Engineer: The target is QueH, an epoxyqueuosine reductase from Bacillota. The site is one face of a helix, with a nearby strand and loops.

Target sequence: MRKNRLYQITRGNTIVENMEPENTGLECKPRLLLHSCCGPCSTSVIEKLMENFDITILYYNPNITEQREYLRRKINQIKAIEFINQISRDKVKMIDDEYCTETYFEYIKGYEDCEEGGARCSKCFSLRLYETARIAKEEKFHIFGTTLTVSPHKSYLKISTIGKNISKKTGVLYLDGNFKKLDGYRRSVELSNKMGLYRQNYCGCEFSKWMDKS

Starting minibinder: SKEALMKILKGLTEMVIADQTELDEIAAELAAEGEGPDEDQEAEIAAIRRDLNRNHNKVNAGVKILLAM

This is the structural model for those sequences.
């Protein structure tokens, strides 16, 4: 019984057993609303999940405070989805949520000087995951999740805790996945190169460091 | 077709990038001089921002059409 699991489905902090159609009374795959920060990260996650879920990507990233970066990432997210949909029998859908950076700045007010990966980033994850759960409930998705855990620079434990807490508050099931597993980041790089996707060099907010590649 | 619309959206996005780059260059020059913009510079900045916003709005409208296809 020591099998590596990519994900577990939770209701708050409680593991929900087996979401297969024959065990849920559903005639088709459960509908998953999957938050995505960028095209590259989403590719490996979609690949691993699309056999078991009817996936809709939520593009909601008010933390990307530069308009040009926000738009570049959005167009490349769509490019990734279109590539997947040309070669797959099942189709991935997308919701393009409103872009309002004021929502982000108000939410992180007072945390501007926090270290990267600290309290400011936790509030940023919470902002994006709560909106995902809210839309999932409104649009009657069965499960919400995120691609954020594919990044080697983002804490699975922090994101898992935030997602489970939001699940408890909203009643929406959370897909608790560590998408670093099974070479998820490396696979996302491979797929992104194959698709010709733009690859960003910072998280997206102005408080992130810029790194010049040399 | 979706492919044709994607090319148009990419072009519009590149125009937004160019406008933002121009605004950044103007801001850097003003910071280096230690002075705020004069009336002509303010008018130029405002015109570039209007162009940027117009093209961003076209991208959003085009994305809605694409996702409905």
């Amino acid at each position: 019984m020591r099998k590596n699991r990519l994900y577990q489905i939770t209701r708050g902090n409680t593991i929900v057993e087996n979401m297969e159609p024959e065990n849920t009374g559903l005639e088709c795959k459960p509908r998953l609303l999957l938050h995505s920060c960028c095209g590259p990260c989403s590719t490996s996650v979609i690949e691993k999940l699309m056999e078991n879920f009817d996936i809709t990507i939520l593009y909601y990233n008010p933390n990307i405070t530069e308009q040009r970066e926000y738009l570049r990432r959005k167009i490349n997210q769509i490019k990734a989805i279109e590539f997947i949909n040309q070669i797959s029998r099942d189709k991935v859908k997308m919701i393009d949520d409103e872009y309002c950076t004021e929502t982000y700045f108000e939410y992180i007010k007072g945390y501007e000087d926090c270290e990267e990966g600290g309290a400011r980033c936790s509030k940023c994850f919470s902002l994006r995951l709560y909106e995902t759960a809210r839309i999932a409930k409104e649009e009657k998705f069965h499960i919400f999740g995120t691609t954020l855990t594919v990044s080697p620079h983002k804490s699975y434990l922090k994101i898992s805790t935030i997602g489970k807490n939001i699940s408890k508050k909203t009643g929406v099931l959370y897909l608790d996945g560590n998408f670093k597993k099974l070479d998820g980041y490396r696979r996302s790089v491979e797929l992104s190169n194959k698709m010709g996707l733009y690859r960003q060099n910072y998280c997206g907010c102005e408080f992130s460091k810029w790194m010049d590649k040399s | 077709s979706k492919e044709a619309l994607m090319k148009i959206l990419k072009g519009l996005t590149e125009m937004v990038i160019a406008d933002q780059t121009e605004l950044d260059e103007i801001a850097a020059e003003l910071a280096a001089e230690g002075e705020g913009p004069d009336e002509d510079q303010e008018a130029e900045i405002a015109a570039i921002r209007r162009d940027l916003n117009r093209n961003h709005n076209k991208v959003n409208a085009g994305v809605k059409i694409l996702l409905a296809m």

Analyst: All structures and binding effects here are computed by a model, not measured. The binder lays two helices across the site. Each variant is compared with the template, the best design so far.

Engineer: In the binder's first helix, Thr13 touches target Leu71 and Ile75. What does p.Thr13Ile do?

Analyst: Predicted affinity is about unchanged, and the template stays. The binder adopts a different pose, however, with Ile13 against target Leu26, Pro30 and Leu173, so this says little about isoleucine at the original site.

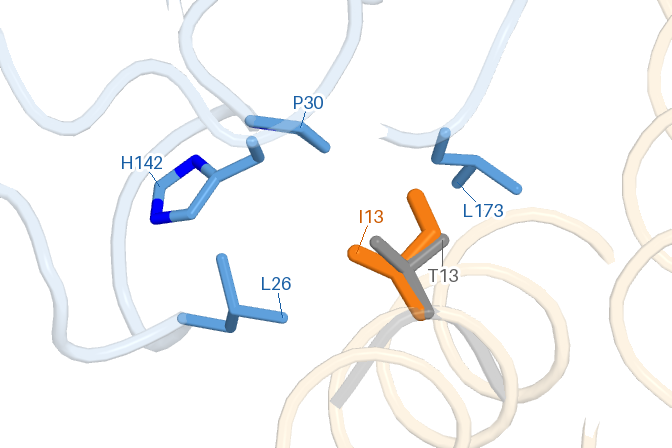
The p.Thr13Ile mutation near target Leu26, Pro30 and Leu173 (blue), with the old binder laid onto the new pose, the old side chain gray and the new one orange. Each close-up shows one of several predicted models, with close polar atoms joined by dashes; the text follows the consensus of the predictions, so the two can differ.

Engineer: And p.Thr13Tyr, at that same contact with Leu71 and Ile75?

Analyst: It ranks lower, and the binder cannot be placed reliably. The ring may be too bulky for the space threonine occupies.

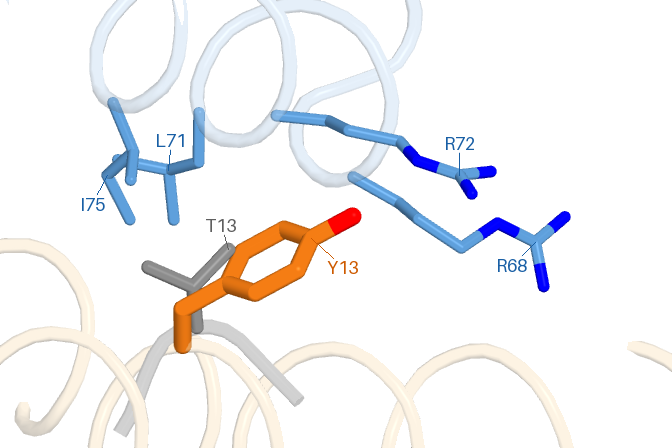
Binder p.Thr13Tyr beside target Arg68, Leu71, Arg72 and Ile75.

Engineer: In the second helix, His56 hydrogen-bonds to target Gln67 and rests against it, Leu71 and Tyr99. How does p.His56Trp fare?

Analyst: Predicted affinity rises, and this becomes the template. Trp56 gives up the hydrogen bond but keeps those neighbours and reaches target Tyr70. A broader ring probably suits this tyrosine-lined patch.

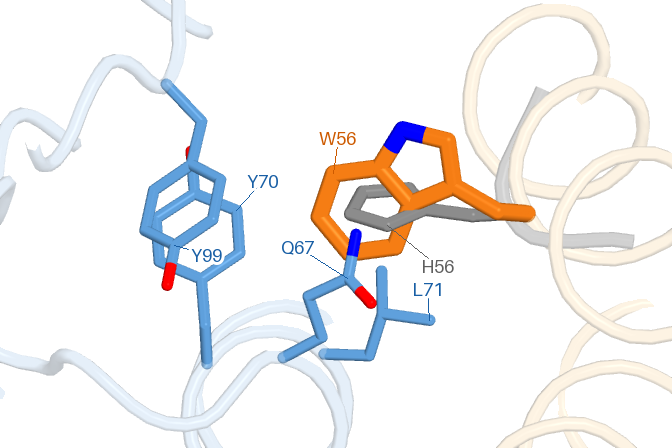
Binder p.His56Trp among target Gln67, Tyr70, Leu71 and Tyr99.

Engineer: What if p.Trp56Met puts a flexible chain in that patch?

Analyst: That brings a predicted loss. Met56 touches Gln67 and Leu71 but neither tyrosine. Binder Val59 also loses target Leu71, and binder Asn60 its hydrogen bond to target Lys74, suggesting that the ring helps seat this helix.

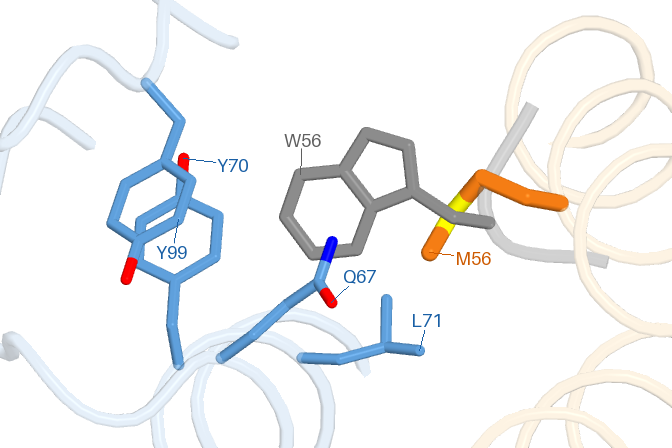
Binder p.Trp56Met with target Gln67, Tyr70, Leu71 and Tyr99.

Engineer: In the template, Val59 leans on target Leu71. What about p.Val59Tyr?

Analyst: Predicted affinity falls sharply, and no dependable pose emerges. Tyrosine likely crowds a spot where compact valine lets the helices approach closely.

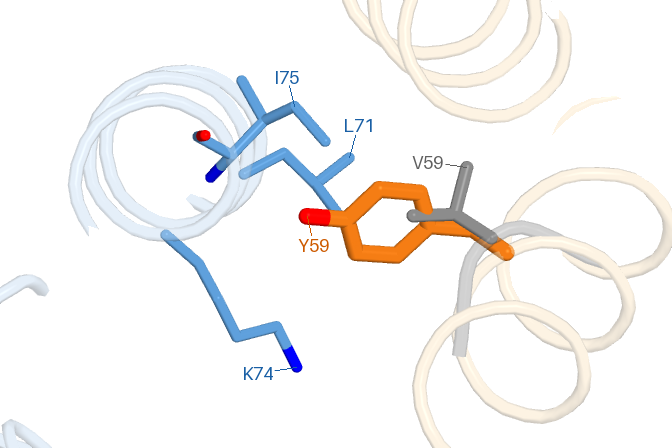
Binder p.Val59Tyr near target Leu71, Lys74 and Ile75.

Engineer: Binder Leu67 meets Met94 on the target's strand. How does p.Leu67Met compare?

Analyst: It ranks far lower, with its placement uncertain. Methionine is also hydrophobic, so leucine's branched shape may be what matters.

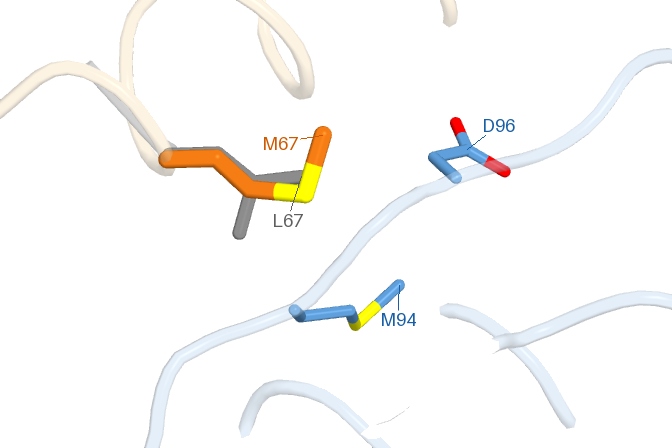
Binder p.Leu67Met beside target Met94 and Asp96.

Engineer: Back on the first helix, Val16 contacts target Leu71. What follows from p.Val16Ala?

Analyst: A large predicted loss, without a trustworthy pose. Alanine is probably too short to help bury the target's leucine.

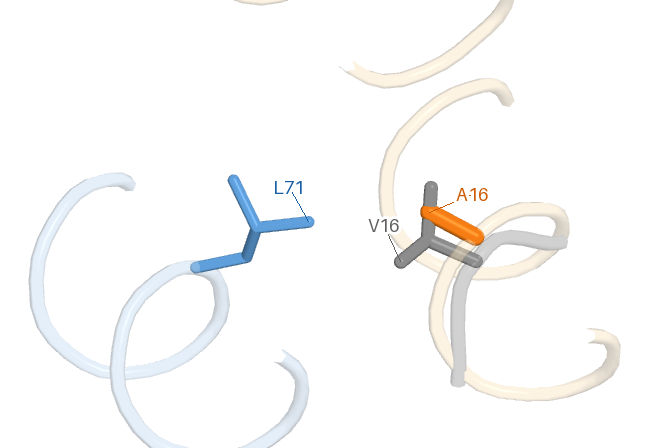
Binder p.Val16Ala next to target Leu71.

Engineer: Binder Ile17 lies against target Arg68. What happens with p.Ile17Lys?

Analyst: Predicted affinity falls steeply, and the binder's position is unresolved. Isoleucine can cover the hydrocarbon part of arginine's side chain, whereas lysine brings a positive charge that likely repels it.

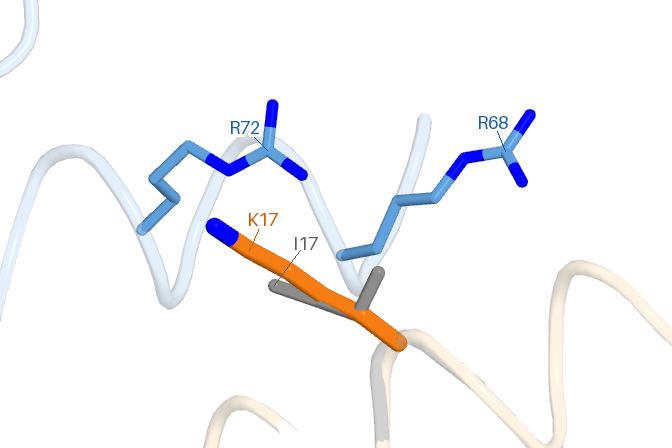
The p.Ile17Lys variant laid onto the earlier design's pose, near target Arg68 and Arg72.

Engineer: And p.Ile17Arg, at the same contact with Arg68?

Analyst: This too ranks far lower and lacks a reliable pose. Both results fit charge repulsion near target Arg68 and Arg72, though losing isoleucine's packing could also explain them.

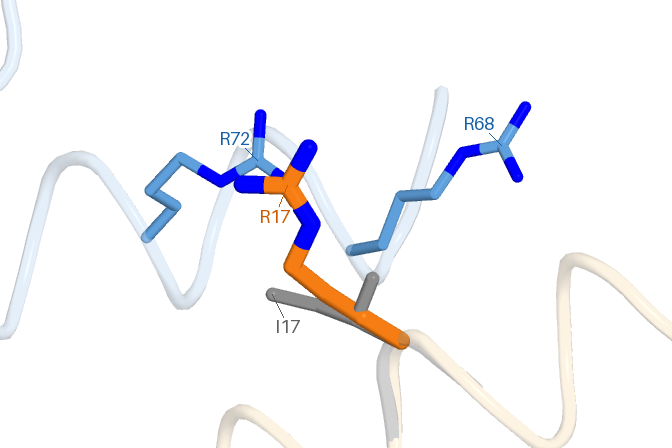
The p.Ile17Arg variant laid onto the earlier design's pose, beside target Arg68 and Arg72.

Engineer: With p.Leu67Ile, the binder residue touching target Met94 becomes its isomer. What is the result?

Analyst: The predicted loss is large, and the arrangement of the complex is uncertain. Moving the branch nearer the backbone may spoil the fit to the strand, or suit the binder's helix less well.

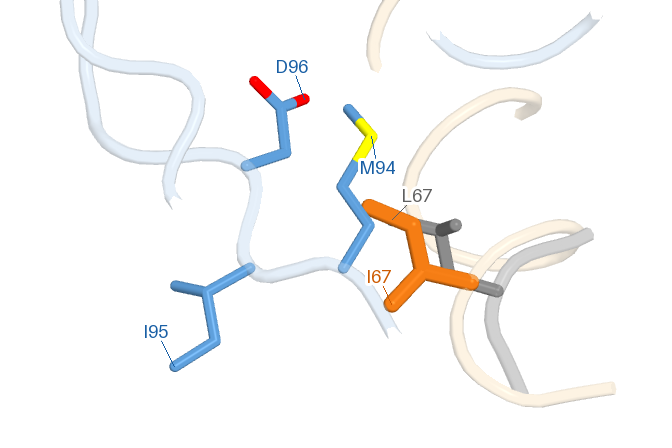
The p.Leu67Ile variant laid onto the earlier design's pose, by target Met94, Ile95 and Asp96.

Engineer: Lys10, in the binder's first helix, has no consistent contact with the target. What does p.Lys10Met do?

Analyst: Predicted affinity rises greatly, and the mutation joins Trp56 in the template. Met10 only grazes target Ile75 and Lys79. Binder Met6 and Val59 gain contact with Ile75, while binder Leu66 loses target Ile78. Removing a positive charge near Lys79 and closing in around Ile75 may matter more than methionine's own contacts.

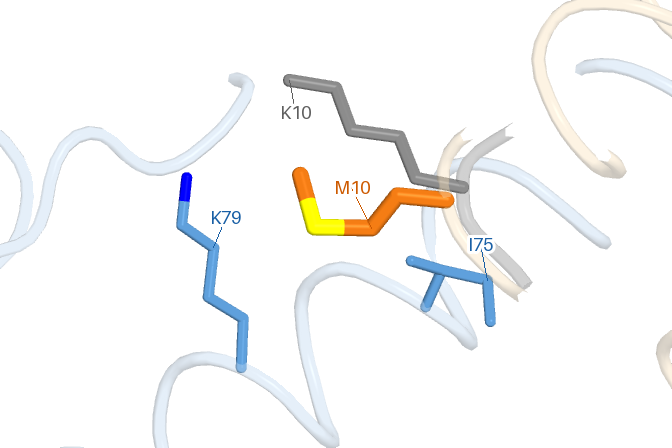
Binder p.Lys10Met near target Ile75 and Lys79.

Engineer: Further along that helix, Asp24 forms a salt bridge with target Arg68 but sits near the like charge of target Glu66. How about p.Asp24Tyr?

Analyst: It ranks much lower. Tyr24 hydrogen-bonds to Glu66 and touches both residues, but the salt bridge is gone. Target Ile75 also gains binder Leu9 and loses binder Thr13. The charge pair seems to be worth more than the new contacts.

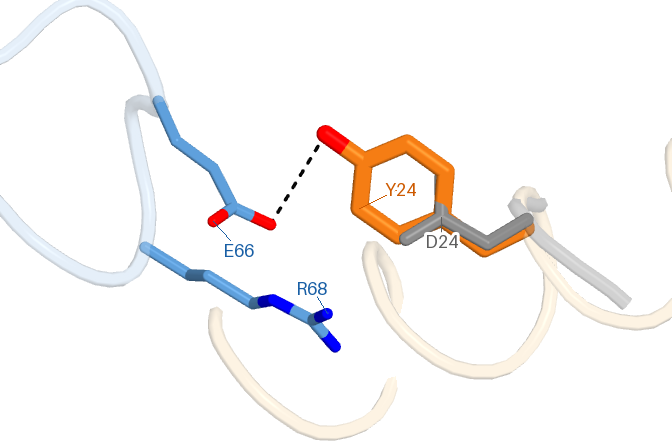
Binder p.Asp24Tyr with target Glu66 and Arg68.

Engineer: Binder Trp56 sits among target Gln67, Tyr70, Leu71 and Tyr99. What comes of p.Trp56Phe?

Analyst: A predicted gain, so the template now carries Phe56 and Met10. Phe56 keeps all those neighbours, while binder Leu52 reaches Gln67 and binder Leu66 regains target Ile78. The smaller ring may let the second helix settle more snugly.

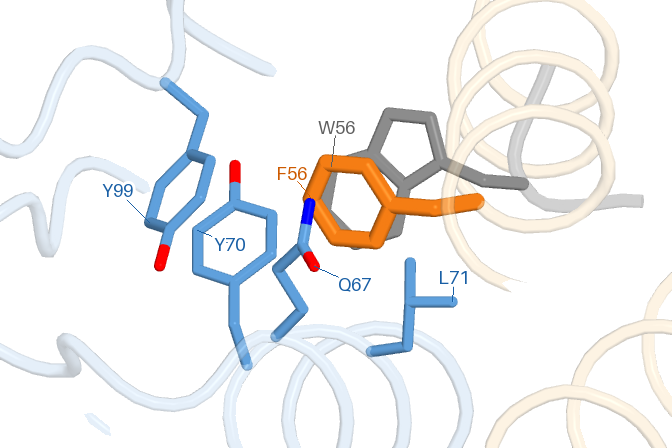
Binder p.Trp56Phe among target Gln67, Tyr70, Leu71 and Tyr99.

Engineer: Met6, early in the first helix, covers target Ile75 and Ile78. Does p.Met6Tyr change anything?

Analyst: It ranks about level, so Met6 stays. Tyr6 keeps both contacts and adds a hydrogen bond to the backbone of Ile75. That bond may only repay the cost of taking the hydroxyl out of water.

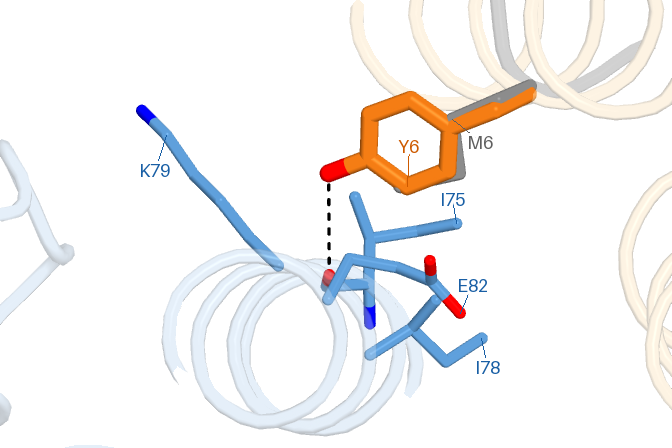
Binder p.Met6Tyr beside target Ile75, Ile78, Lys79 and Glu82.

Engineer: Binder Leu67 now touches target Met94 and Asp96. How does p.Leu67Phe do?

Analyst: Predicted affinity falls a long way. Phe67 keeps Met94 but trades Asp96 for target Ile78. Taken with methionine and isoleucine, this suggests that the spot needs leucine's particular shape.

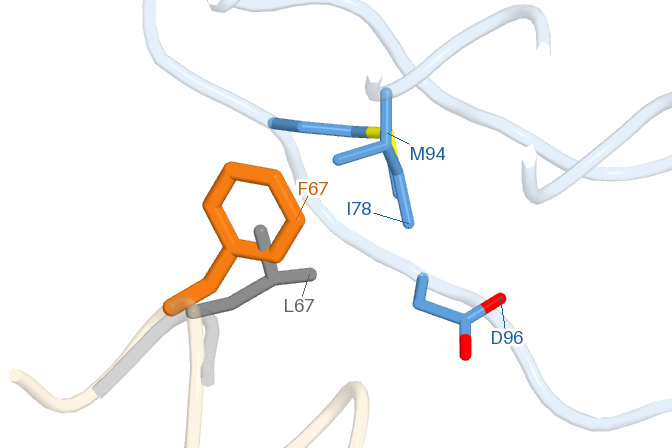
Binder p.Leu67Phe near target Ile78, Met94 and Asp96.

Engineer: And p.Phe56Met, replacing the binder's ring against target Gln67, Tyr70, Leu71 and Tyr99?

Analyst: It gives a large predicted loss. Methionine again misses both tyrosines. Binder Leu52, Val59 and Asn60 lose target Gln67, Leu71 and Lys74, respectively. New contacts from binder Met10 to target Lys79 and binder Leu66 to target Glu82 apparently cannot make up for the ring.

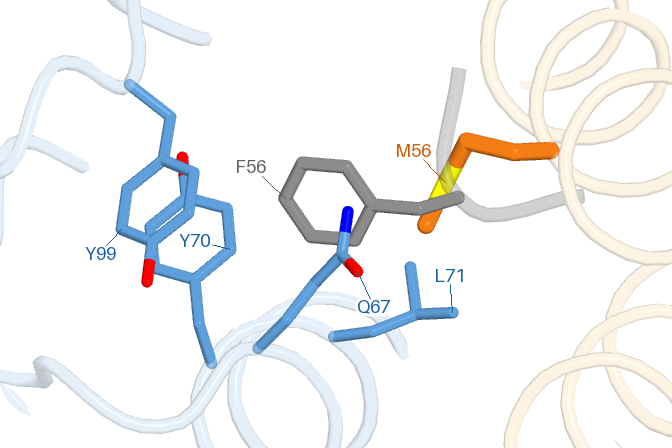
Binder p.Phe56Met with target Gln67, Tyr70, Leu71 and Tyr99.

Engineer: Glu14, in the binder's first helix, makes no lasting target contact. What about p.Glu14Asp?

Analyst: Predicted affinity holds roughly steady, and the template is kept. Asp14 has no regular partner either, which is probably why shortening the side chain matters little.

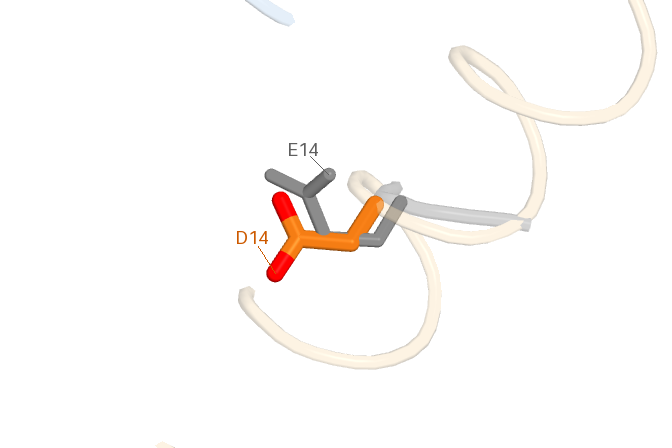
Binder p.Glu14Asp, with no target residue close enough to draw.

Engineer: Lys64, in the second helix, hydrogen-bonds to the backbone of target Asp96. What does p.Lys64Gln give?

Analyst: No clear predicted gain or loss, so Lys64 remains. Gln64 keeps the backbone bond and adds one to the side chain of Asp96, perhaps offsetting the loss of a positive charge near that acid.

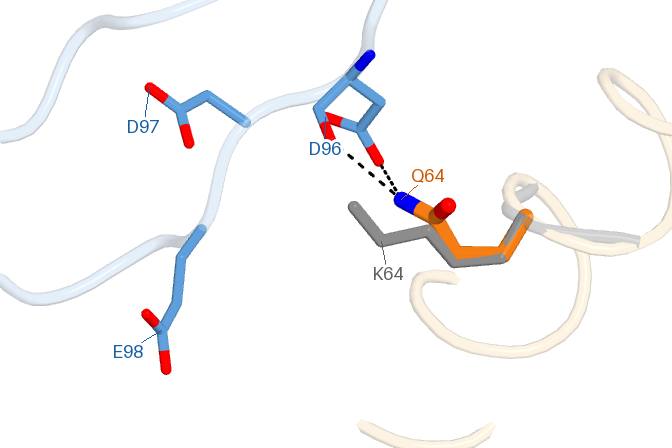
Binder p.Lys64Gln beside target Asp96, Asp97 and Glu98.

Engineer: Which design ranks highest overall?

Analyst: The one carrying p.Lys10Met and p.His56Phe, the latter reached by way of tryptophan. It ranks far higher than the start, and its interface is predicted with confidence.

Final sequence: SKEALMKILMGLTEMVIADQTELDEIAAELAAEGEGPDEDQEAEIAAIRRDLNRNFNKVNAGVKILLAM

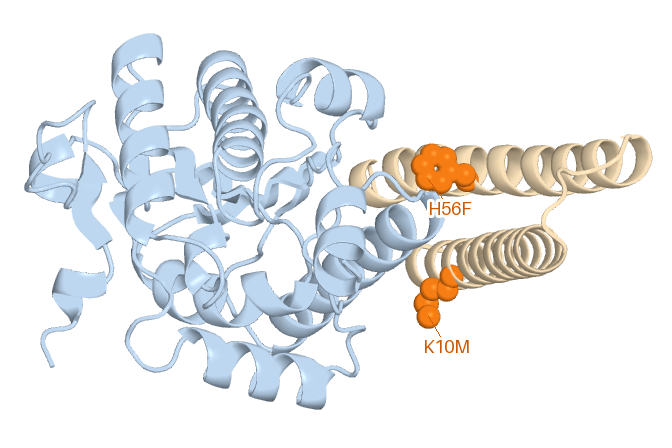
The whole final complex, with the target pale blue, the binder pale orange and the changed side chains, Met10 and Phe56, as orange spheres.

Engineer: So what does this target want from a binder?

Analyst: The predictions favor closely fitted cover for the target's hydrophobic ridge of Leu71, Ile75 and Ile78, supplied by binder Met6, Thr13, Val16, Val59, Val63 and Leu66. They favor an aromatic ring at binder position 56 against target Tyr70 and Tyr99, with phenylalanine the best of those tried, and leucine at 67 against target Met94. At position 10, on the rim, methionine is preferred to lysine.

Around target Arg68, they favor hydrophobic Ile17 and acidic Asp24 on the binder. Hydrogen bonds to target Gln67, Arg68, Lys74 and Asp96 complete the modelled interface, though most go untested here. Binder positions 6, 14 and 64 each tolerate the mutation tried. The changes to avoid are tyrosine at 13, 24 or 59, alanine at 16, a positive charge at 17, methionine at 56, and even close substitutes for leucine at 67.